# Mutating a minibinder against a DUF222 protein

The target is a DUF222 domain-containing protein from Chloroflexota.

Target sequence: MIDADLRADLAARLEVARRALLGAMEGLTERDFATDLGEGETVVRLLANLAAAEHQAVGEAGGTSSQRGPAEKPLPPQVVHDLAGARYRILRCVDDDDADEAHVRTLVAEVERLEAAAVERIRDRPPAPPPPPSIPVIGR

Starting binder: EEEEEEEEEETFERVLRQVMSLSRSIDRELTRLVRRPNHDGSNEAAFEAAEEKLQKLGDILDEYLQ

Predicted starting complex, target first:
């Protein structure tokens, strides 16, 4: 069972983490989301994998079970929606009077770590390549 | 062709902005409720209302992004 002070602290930590994550996504273009971060993992794929990892973590901590895997071809608005769903489930777990304190502490710490790592990778991403120039073709 | 590309970019930007705005709003609302000291069952209705908003948004996104 989690007391009110711990619950408030956990919720505040989650809010800081998600604010940073959404902030890192603010202003990204469709091309930015398609940027390769290495080994074929694009920004949107990183975020889809993050959402799936959060859904799995809350299930392991005794939250509502989820069998959702990462989307095969994720789109940025869908990924943001999936992250919102994961946050809903995590906050439901933090709010649960019957939740085990150690499991909830572990869940929040893992989510913080995952979201902070994603923010770092997004902010350190390679620059998007410039659009191809319009080139007069003939004679060159 | 340039008008079509601009329209697509405006549509992407608009949809993403709407989803992010709703995500922030739901996150803020639920966080506020969880941080309150009163847990005598009043949060369940708020969580159910938030779930309904998430489900409706998901349905809209599925239609838009087909």
């Amino acid at each position: 069972m989690i007391d009110a002070d711990l619950r408030a602290d956990l919720a505040a930590r989650l809010e800081v983490a998600r604010r940073a994550l959404l902030g890192a996504m603010e202003g990204l273009t469709e091309r930015d989301f398609a940027t390769d971060l290495g080994e074929g993992e694009t920004v949107v794929r990183l975020l889809a994998n993050l959402a799936a990892a959060e859904h799995q973590a809350v299930g392991e901590a005794g939250g509502t079970s989820s069998q959702r895997g990462p989307a095969e071809k994720p789109l940025p608005p869908q990924v943001v929606h999936d992250l919102a769903g994961a946050r809903y489930r995590i906050l439901r777990c933090v709010d649960d009077d019957d939740a085990d304190e150690a499991h909830v502490r572990t869940l929040v710490a893992e989510v913080e770590r995952l979201e902070a790592a994603a923010v770092e990778r997004i902010r350190d991403r390679p620059p998007a390549p410039p659009p191809p120039p319009s080139i007069p073709v003939i004679g060159r | 062709e340039e008008e079509e590309e601009e329209e697509e970019e405006e549509t992407f930007e608009r949809v993403l902005r709407q989803v992010m705005s709703l995500s922030r709003s739901i996150d803020r609302e639920l966080t506020r409720l969880v941080r309150r000291p009163n847990h005598d069952g009043s949060n369940e209705a708020a969580f159910e209302a938030a779930e309904e908003k998430l489900q409706k948004l998901g349905d809209i996104l599925d239609e838009y992004l087909q």

Structures and outcomes alike are computed, not measured, with each mutation's effect inferred from a model of the interface.

## 1. Leu57Met and Leu61Val

Against the target, Leu57Met with Leu61Val makes for a better predicted binder than the starting design. In the binder's second helix, Leu57 touches only target His81, whereas methionine also reaches Val80 and Ala84. Val61 keeps target Pro77 and trades His81 for Gln78. Flexible methionine may cover this largely nonpolar patch better, though neither mutation is tested alone. This mutant becomes the current lead.

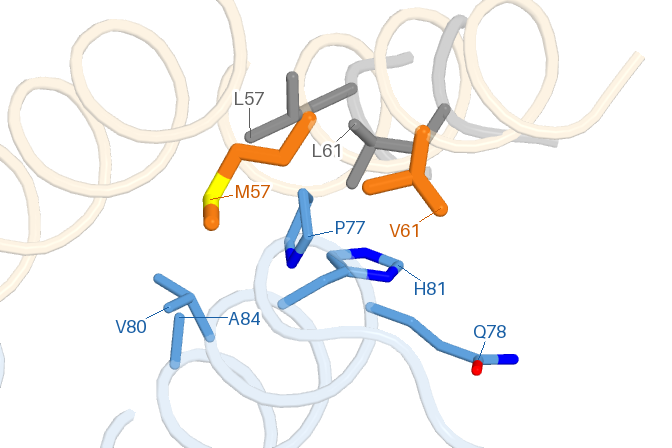
Leu57Met and Leu61Val beside target Pro77, Gln78, Val80, His81 and Ala84, with old side chains gray, new ones orange and target residues blue. Throughout, dashed lines are the polar contacts of just the one model drawn; the text counts only contacts that most of the models share.

## 2. Arg24Met and Glu51Asp

Arg24Met with Glu51Asp is probably indistinguishable from the current lead in predicted binding. Methionine, in the first helix, preserves arginine's contact with target Leu22 but cannot form its salt bridge to Glu26. The shorter Asp51 still meets target Tyr88. The bridge appears dispensable, and the lead stands.

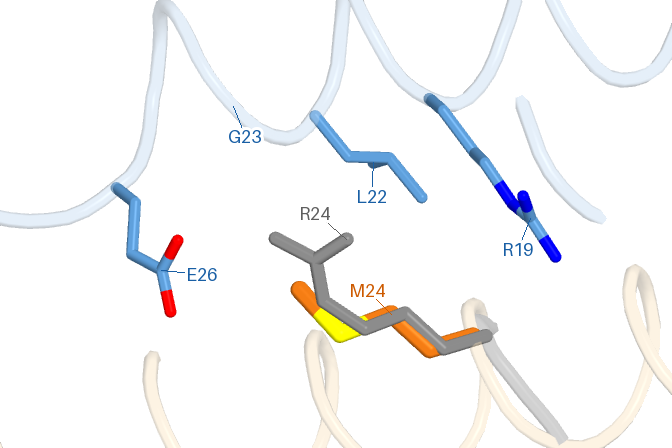
Arg24Met with target Arg19, Leu22, Gly23 and Glu26.

## 3. Met20Leu and Thr31Ala

For Met20Leu with Thr31Ala, the predicted effect on binding is neutral. Leucine fills methionine's place against target Leu22, Met25 and Val80, suggesting that either hydrophobic side chain serves. Farther along the first helix, Ala31 keeps target Glu15 but loses Ala11. Neither mutation is kept.

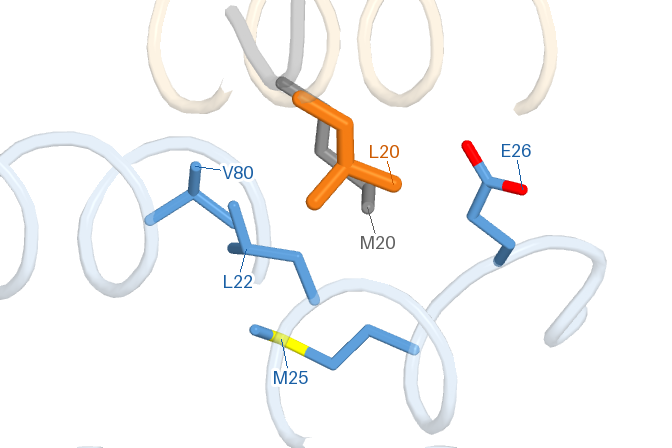
Met20Leu with target Leu22, Met25, Glu26 and Val80.

## 4. Thr31Ile and Phe47Met

Thr31Ile with Phe47Met leaves predicted binding essentially unchanged. Isoleucine adds target Leu91 to threonine's contacts. On the second helix, Met47 retains target Arg92 and Asp95 but loses the ring's contacts with Tyr88 and Leu91. Gain and loss may cancel, or both may matter little. The lead stays.

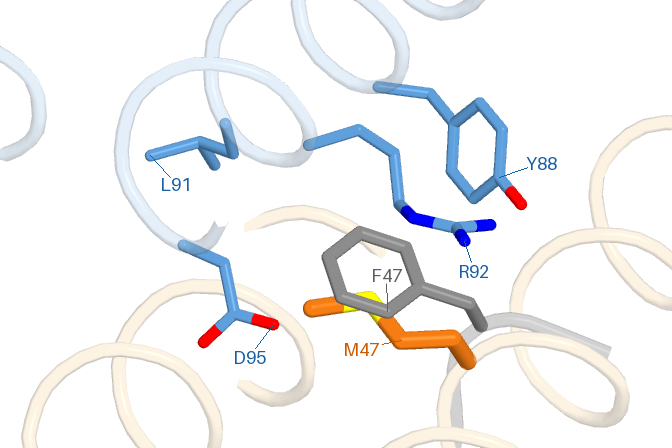
Phe47Met with target Tyr88, Leu91, Arg92 and Asp95.

## 5. Thr31Ser and Arg35Lys

Against the target, Thr31Ser with Arg35Lys is expected to bind about as well as the current lead. Serine lacks threonine's methyl group and loses target Ala11. Lysine, positive like arginine, preserves the salt bridge to target Glu15 and the contacts with Ala8, Ala11 and Ala12. These conservative mutations are not kept.

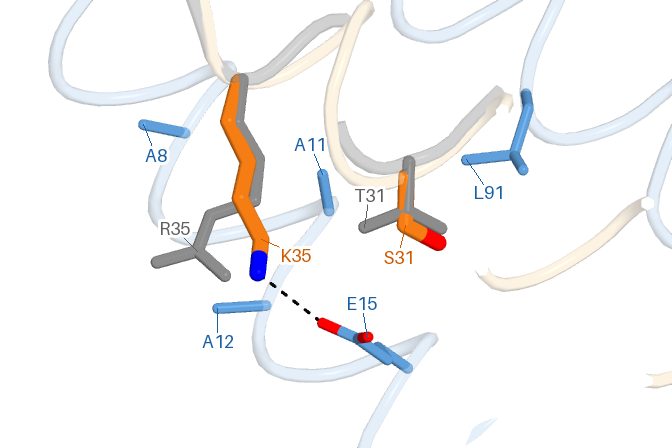
Thr31Ser and Arg35Lys with target Ala8, Ala11, Ala12, Glu15 and Leu91.

## 6. Arg35Met and Tyr64Phe

Arg35Met with Tyr64Phe probably matches the current lead in modelled affinity. Met35 gives up the bridge to target Glu15 but still lies across the same alanines, so a long side chain seems to suffice without charge. Near the binder's C-terminus, Phe64 meets target Pro77 as tyrosine does. The lead is retained.

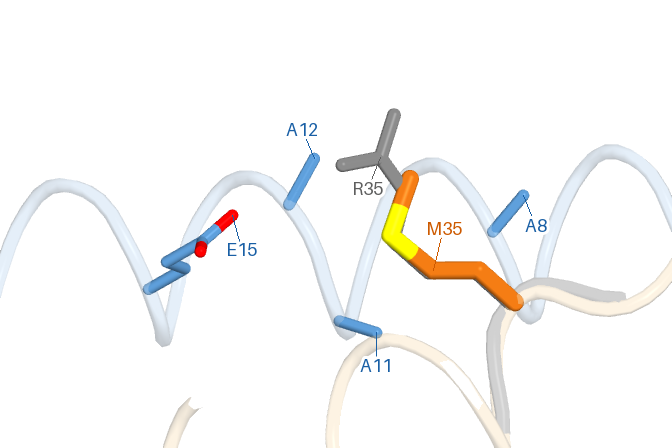
Arg35Met with target Ala8, Ala11, Ala12 and Glu15.

## 7. Thr31Ala and Phe47Arg

For Thr31Ala with Phe47Arg, the computed verdict is neutral. Ala31 now has no lasting target contact. Arg47 keeps target Tyr88 and Arg92, loses Leu91 and Asp95, and brings positive charge close to Arg92. Binder Asp27 also loses its bridge to target Arg87. The contacts do not explain why this costs so little, and the lead stands.

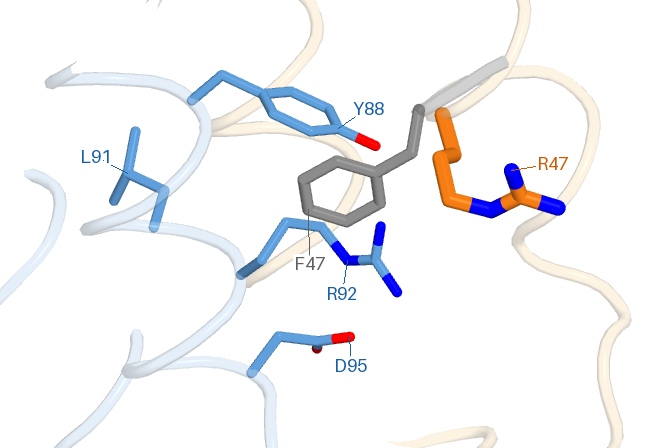
Phe47Arg with target Tyr88, Leu91, Arg92 and Asp95.

## 8. Val19Tyr and Ser23Ala

Val19Tyr with Ser23Ala weakens predicted binding. In the first helix, tyrosine keeps valine's contacts with target Pro77 and Val80 and extends to His81, while binder Met57 loses both Val80 and His81. Ala23 rests against target Leu22, which serine only grazes. The large ring plausibly crowds out Met57, although the mutations are not separated. Both are dropped.

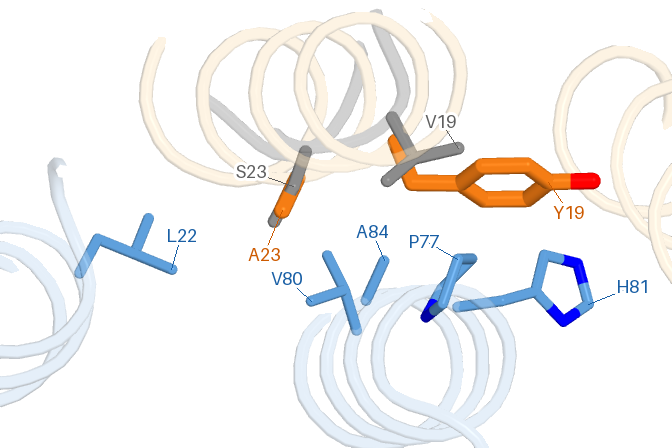
Val19Tyr and Ser23Ala with target Leu22, Pro77, Val80, His81 and Ala84.

## 9. Glu51Ala and Tyr64Phe

Against the target, Glu51Ala with Tyr64Phe makes for an unchanged binder in the predictions. Alanine still touches target Tyr88, so the acid at binder position 51 looks optional. Phe64 keeps target Pro77 and adds Leu75, again suggesting that tyrosine's hydroxyl contributes little. Neither is adopted.

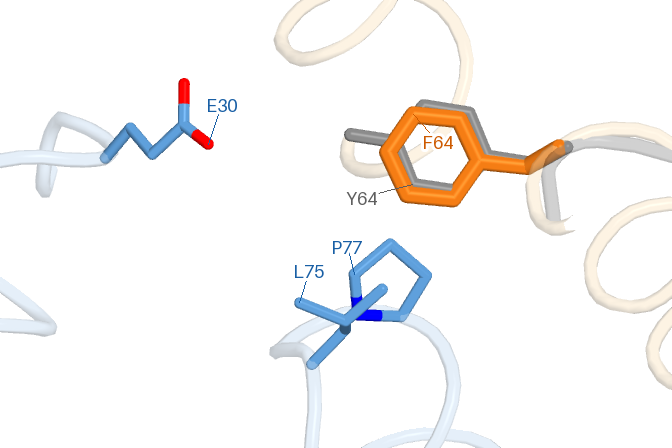
Tyr64Phe with target Glu30, Leu75 and Pro77.

## 10. Leu54Met and Met57Ser

Leu54Met with Met57Ser is predicted to be on a par with the current lead. Met54 keeps target Ala84 and Gly85 but loses Tyr88 and a backbone hydrogen bond to His81. Ser57 exchanges methionine's packing for a hydrogen bond to His81, and binder Glu51 gains a bridge to target Arg92. Polar contacts may offset the lost packing. The lead stays.

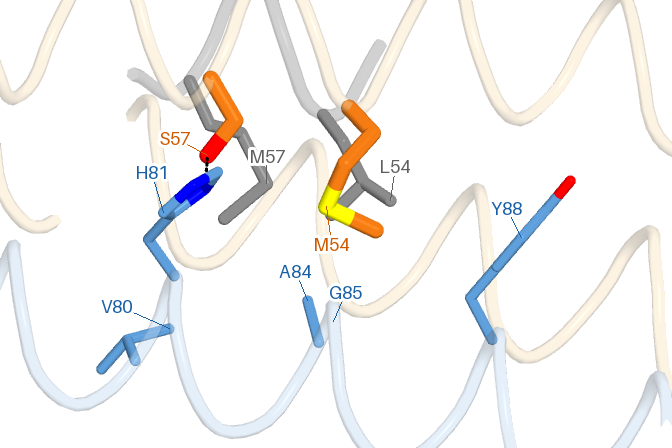
Leu54Met and Met57Ser with target Val80, His81, Ala84, Gly85 and Tyr88.

## 11. Leu54Val and Leu65Pro

Leu54Val with Leu65Pro receives a neutral prediction. The shorter Val54 keeps the backbone hydrogen bond to target His81 but no longer reaches Ala84, Gly85 or Tyr88. Pro65 loses target Leu75, which binder Gln66 picks up. Proline disrupts helices, but presumably has little to disturb so near the chain's end. Neither is kept.

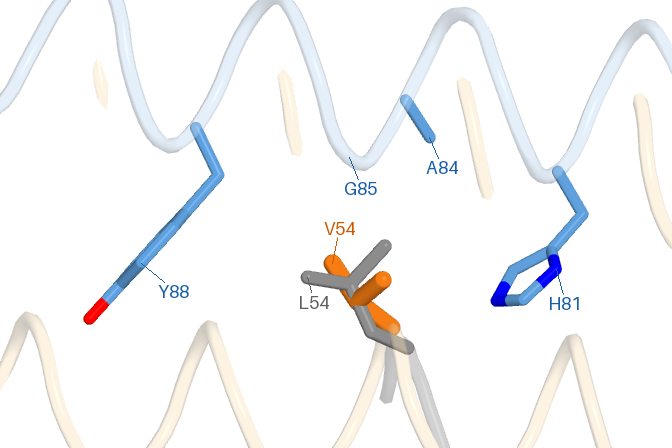
Leu54Val with target His81, Ala84, Gly85 and Tyr88.

## 12. Phe12Tyr and Asp27Leu

Phe12Tyr with Asp27Leu leaves computed binding about where it was. Early in the first helix, Tyr12 retains target Glu30 and Pro76 but loses Thr29 and Phe33. Leu27 touches target Glu15 and Arg18, giving up aspartate's bridge to Arg87 but also removing a negative charge near Glu15. Those effects may balance, and the lead stands.

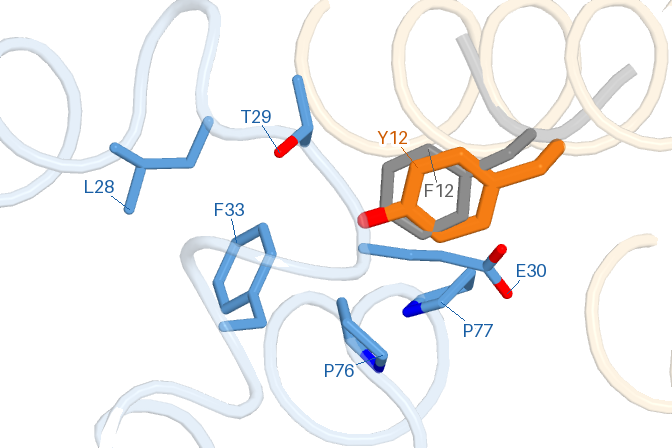
Phe12Tyr with target Leu28, Thr29, Glu30, Phe33, Pro76 and Pro77.

## 13. Leu30Ala and Glu51Pro

Against the target, Leu30Ala with Glu51Pro makes for a worse predicted binder. Leu30, in the first helix, spans target Tyr88 and Leu91, whereas alanine reaches only Leu91. Pro51 still touches Tyr88, but sits mid-helix and lacks a backbone NH. With aspartate and alanine tolerated there, helix strain is a plausible cause, as is the lost leucine packing. The mutant is set aside.

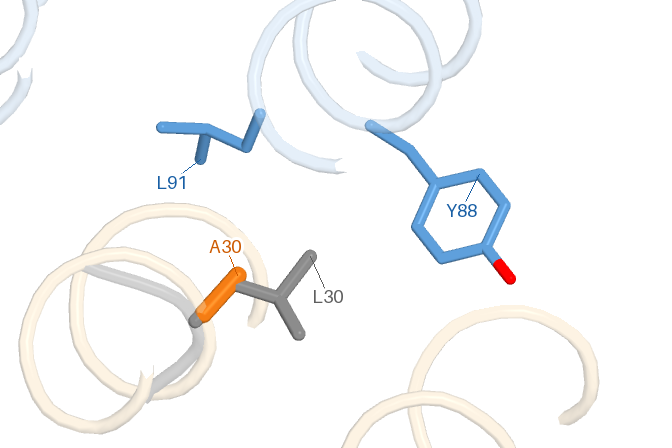
Leu30Ala with target Tyr88 and Leu91.

## 14. Thr31Met and Glu44Gln

Thr31Met with Glu44Gln is probably looser than the current lead, according to the prediction. Methionine adds target Leu14 and Leu91 to threonine's contacts. Early in the second helix, Gln44 reduces glutamate's salt bridge with target Arg92 to a hydrogen bond. Binder position 31 tolerates alanine, serine and isoleucine, which points toward the lost charge, though methionine could be too long. Both are dropped.

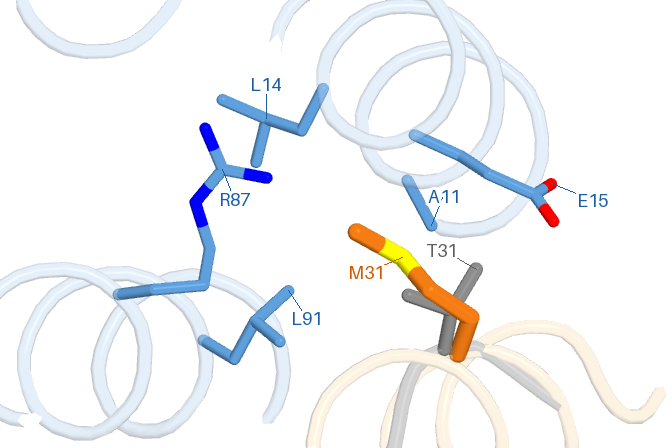
Thr31Met with target Ala11, Leu14, Glu15, Arg87 and Leu91.

## 15. Ser23Phe and Asn43Lys

For Ser23Phe with Asn43Lys, the predicted effect is neutral. Where serine hardly reaches the target, phenylalanine contacts Arg18, Leu22, Val80, Leu83 and Ala84. Lys43, in the second helix, replaces asparagine's hydrogen bond to target Asp95 with a salt bridge. However, binder Met20 loses target Leu22, and binder Thr31 and Val34 lose Ala11, perhaps cancelling the gains. The lead stays.

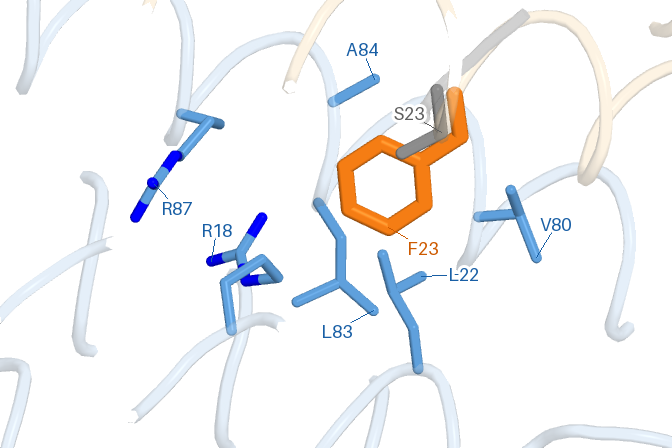
Ser23Phe with target Arg18, Leu22, Val80, Leu83, Ala84 and Arg87.

## 16. Gln18Arg and Asn43Lys

Gln18Arg with Asn43Lys strengthens predicted binding. Lys43 again pairs with target Asp95, while binder position 18, in the first helix, makes no lasting target contact as either residue. Binder Val34 gains target Leu91, but binder Phe47 loses Tyr88 and Leu91, and binder His39 loses its hydrogen bond to Asp95. The new bridge may help, yet the previous mutant has it without benefit. Arg18 might act indirectly, so neither mutation earns sole credit. This mutant becomes the current lead.

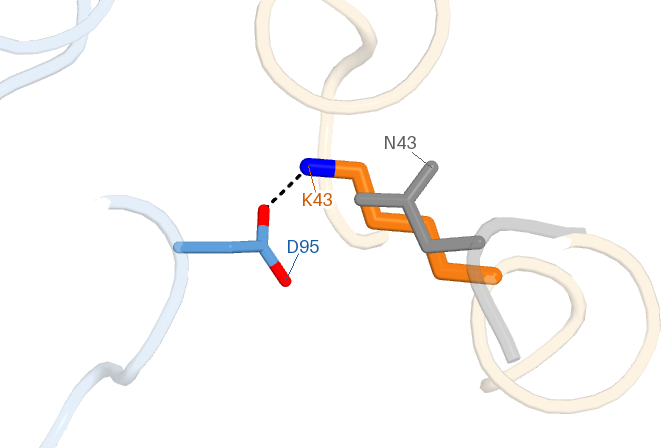
Asn43Lys with target Asp95.

## What the predictions favor

The best design overall carries Gln18Arg, Asn43Lys, Leu57Met and Leu61Val. It is predicted to bind better than the start, with a confidently modelled interface.

Final binder: EEEEEEEEEETFERVLRRVMSLSRSIDRELTRLVRRPNHDGSKEAAFEAAEEKLQKMGDIVDEYLQ

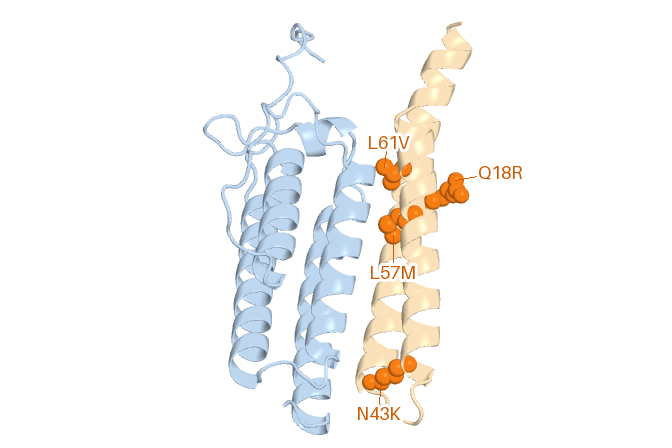
The final complex, with the target pale blue, the binder pale orange and side chains that differ from the start as orange spheres.

The predictions favor a hydrophobic face across both binder helices. Phe12, Val15 and Leu16 cover the target's Phe33, Pro76 and Pro77, though only position 12 is varied. Binder position 20 takes methionine or leucine against target Leu22 and Met25. Around target Pro77 to Ala84, the favored combination is compact Val19, flexible Met57 and Val61, while binder Leu30 is worth keeping against target Tyr88 and Leu91.

Complementary charges are favored at binder Lys43 and Glu44, facing target Asp95 and Arg92. The starting salt bridges from binder positions 24, 27 and 35 appear replaceable, and positions 47, 54 and 64 tolerate substitution.

Because every mutant is a pair, the cautions apply to pairs: avoid a bulky ring at binder position 19 with alanine at 23, a shortened residue 30 with mid-helix proline at 51, and methionine at 31 with an uncharged residue 44. Added contacts alone do not ensure better predicted binding, especially when neighboring residues lose theirs.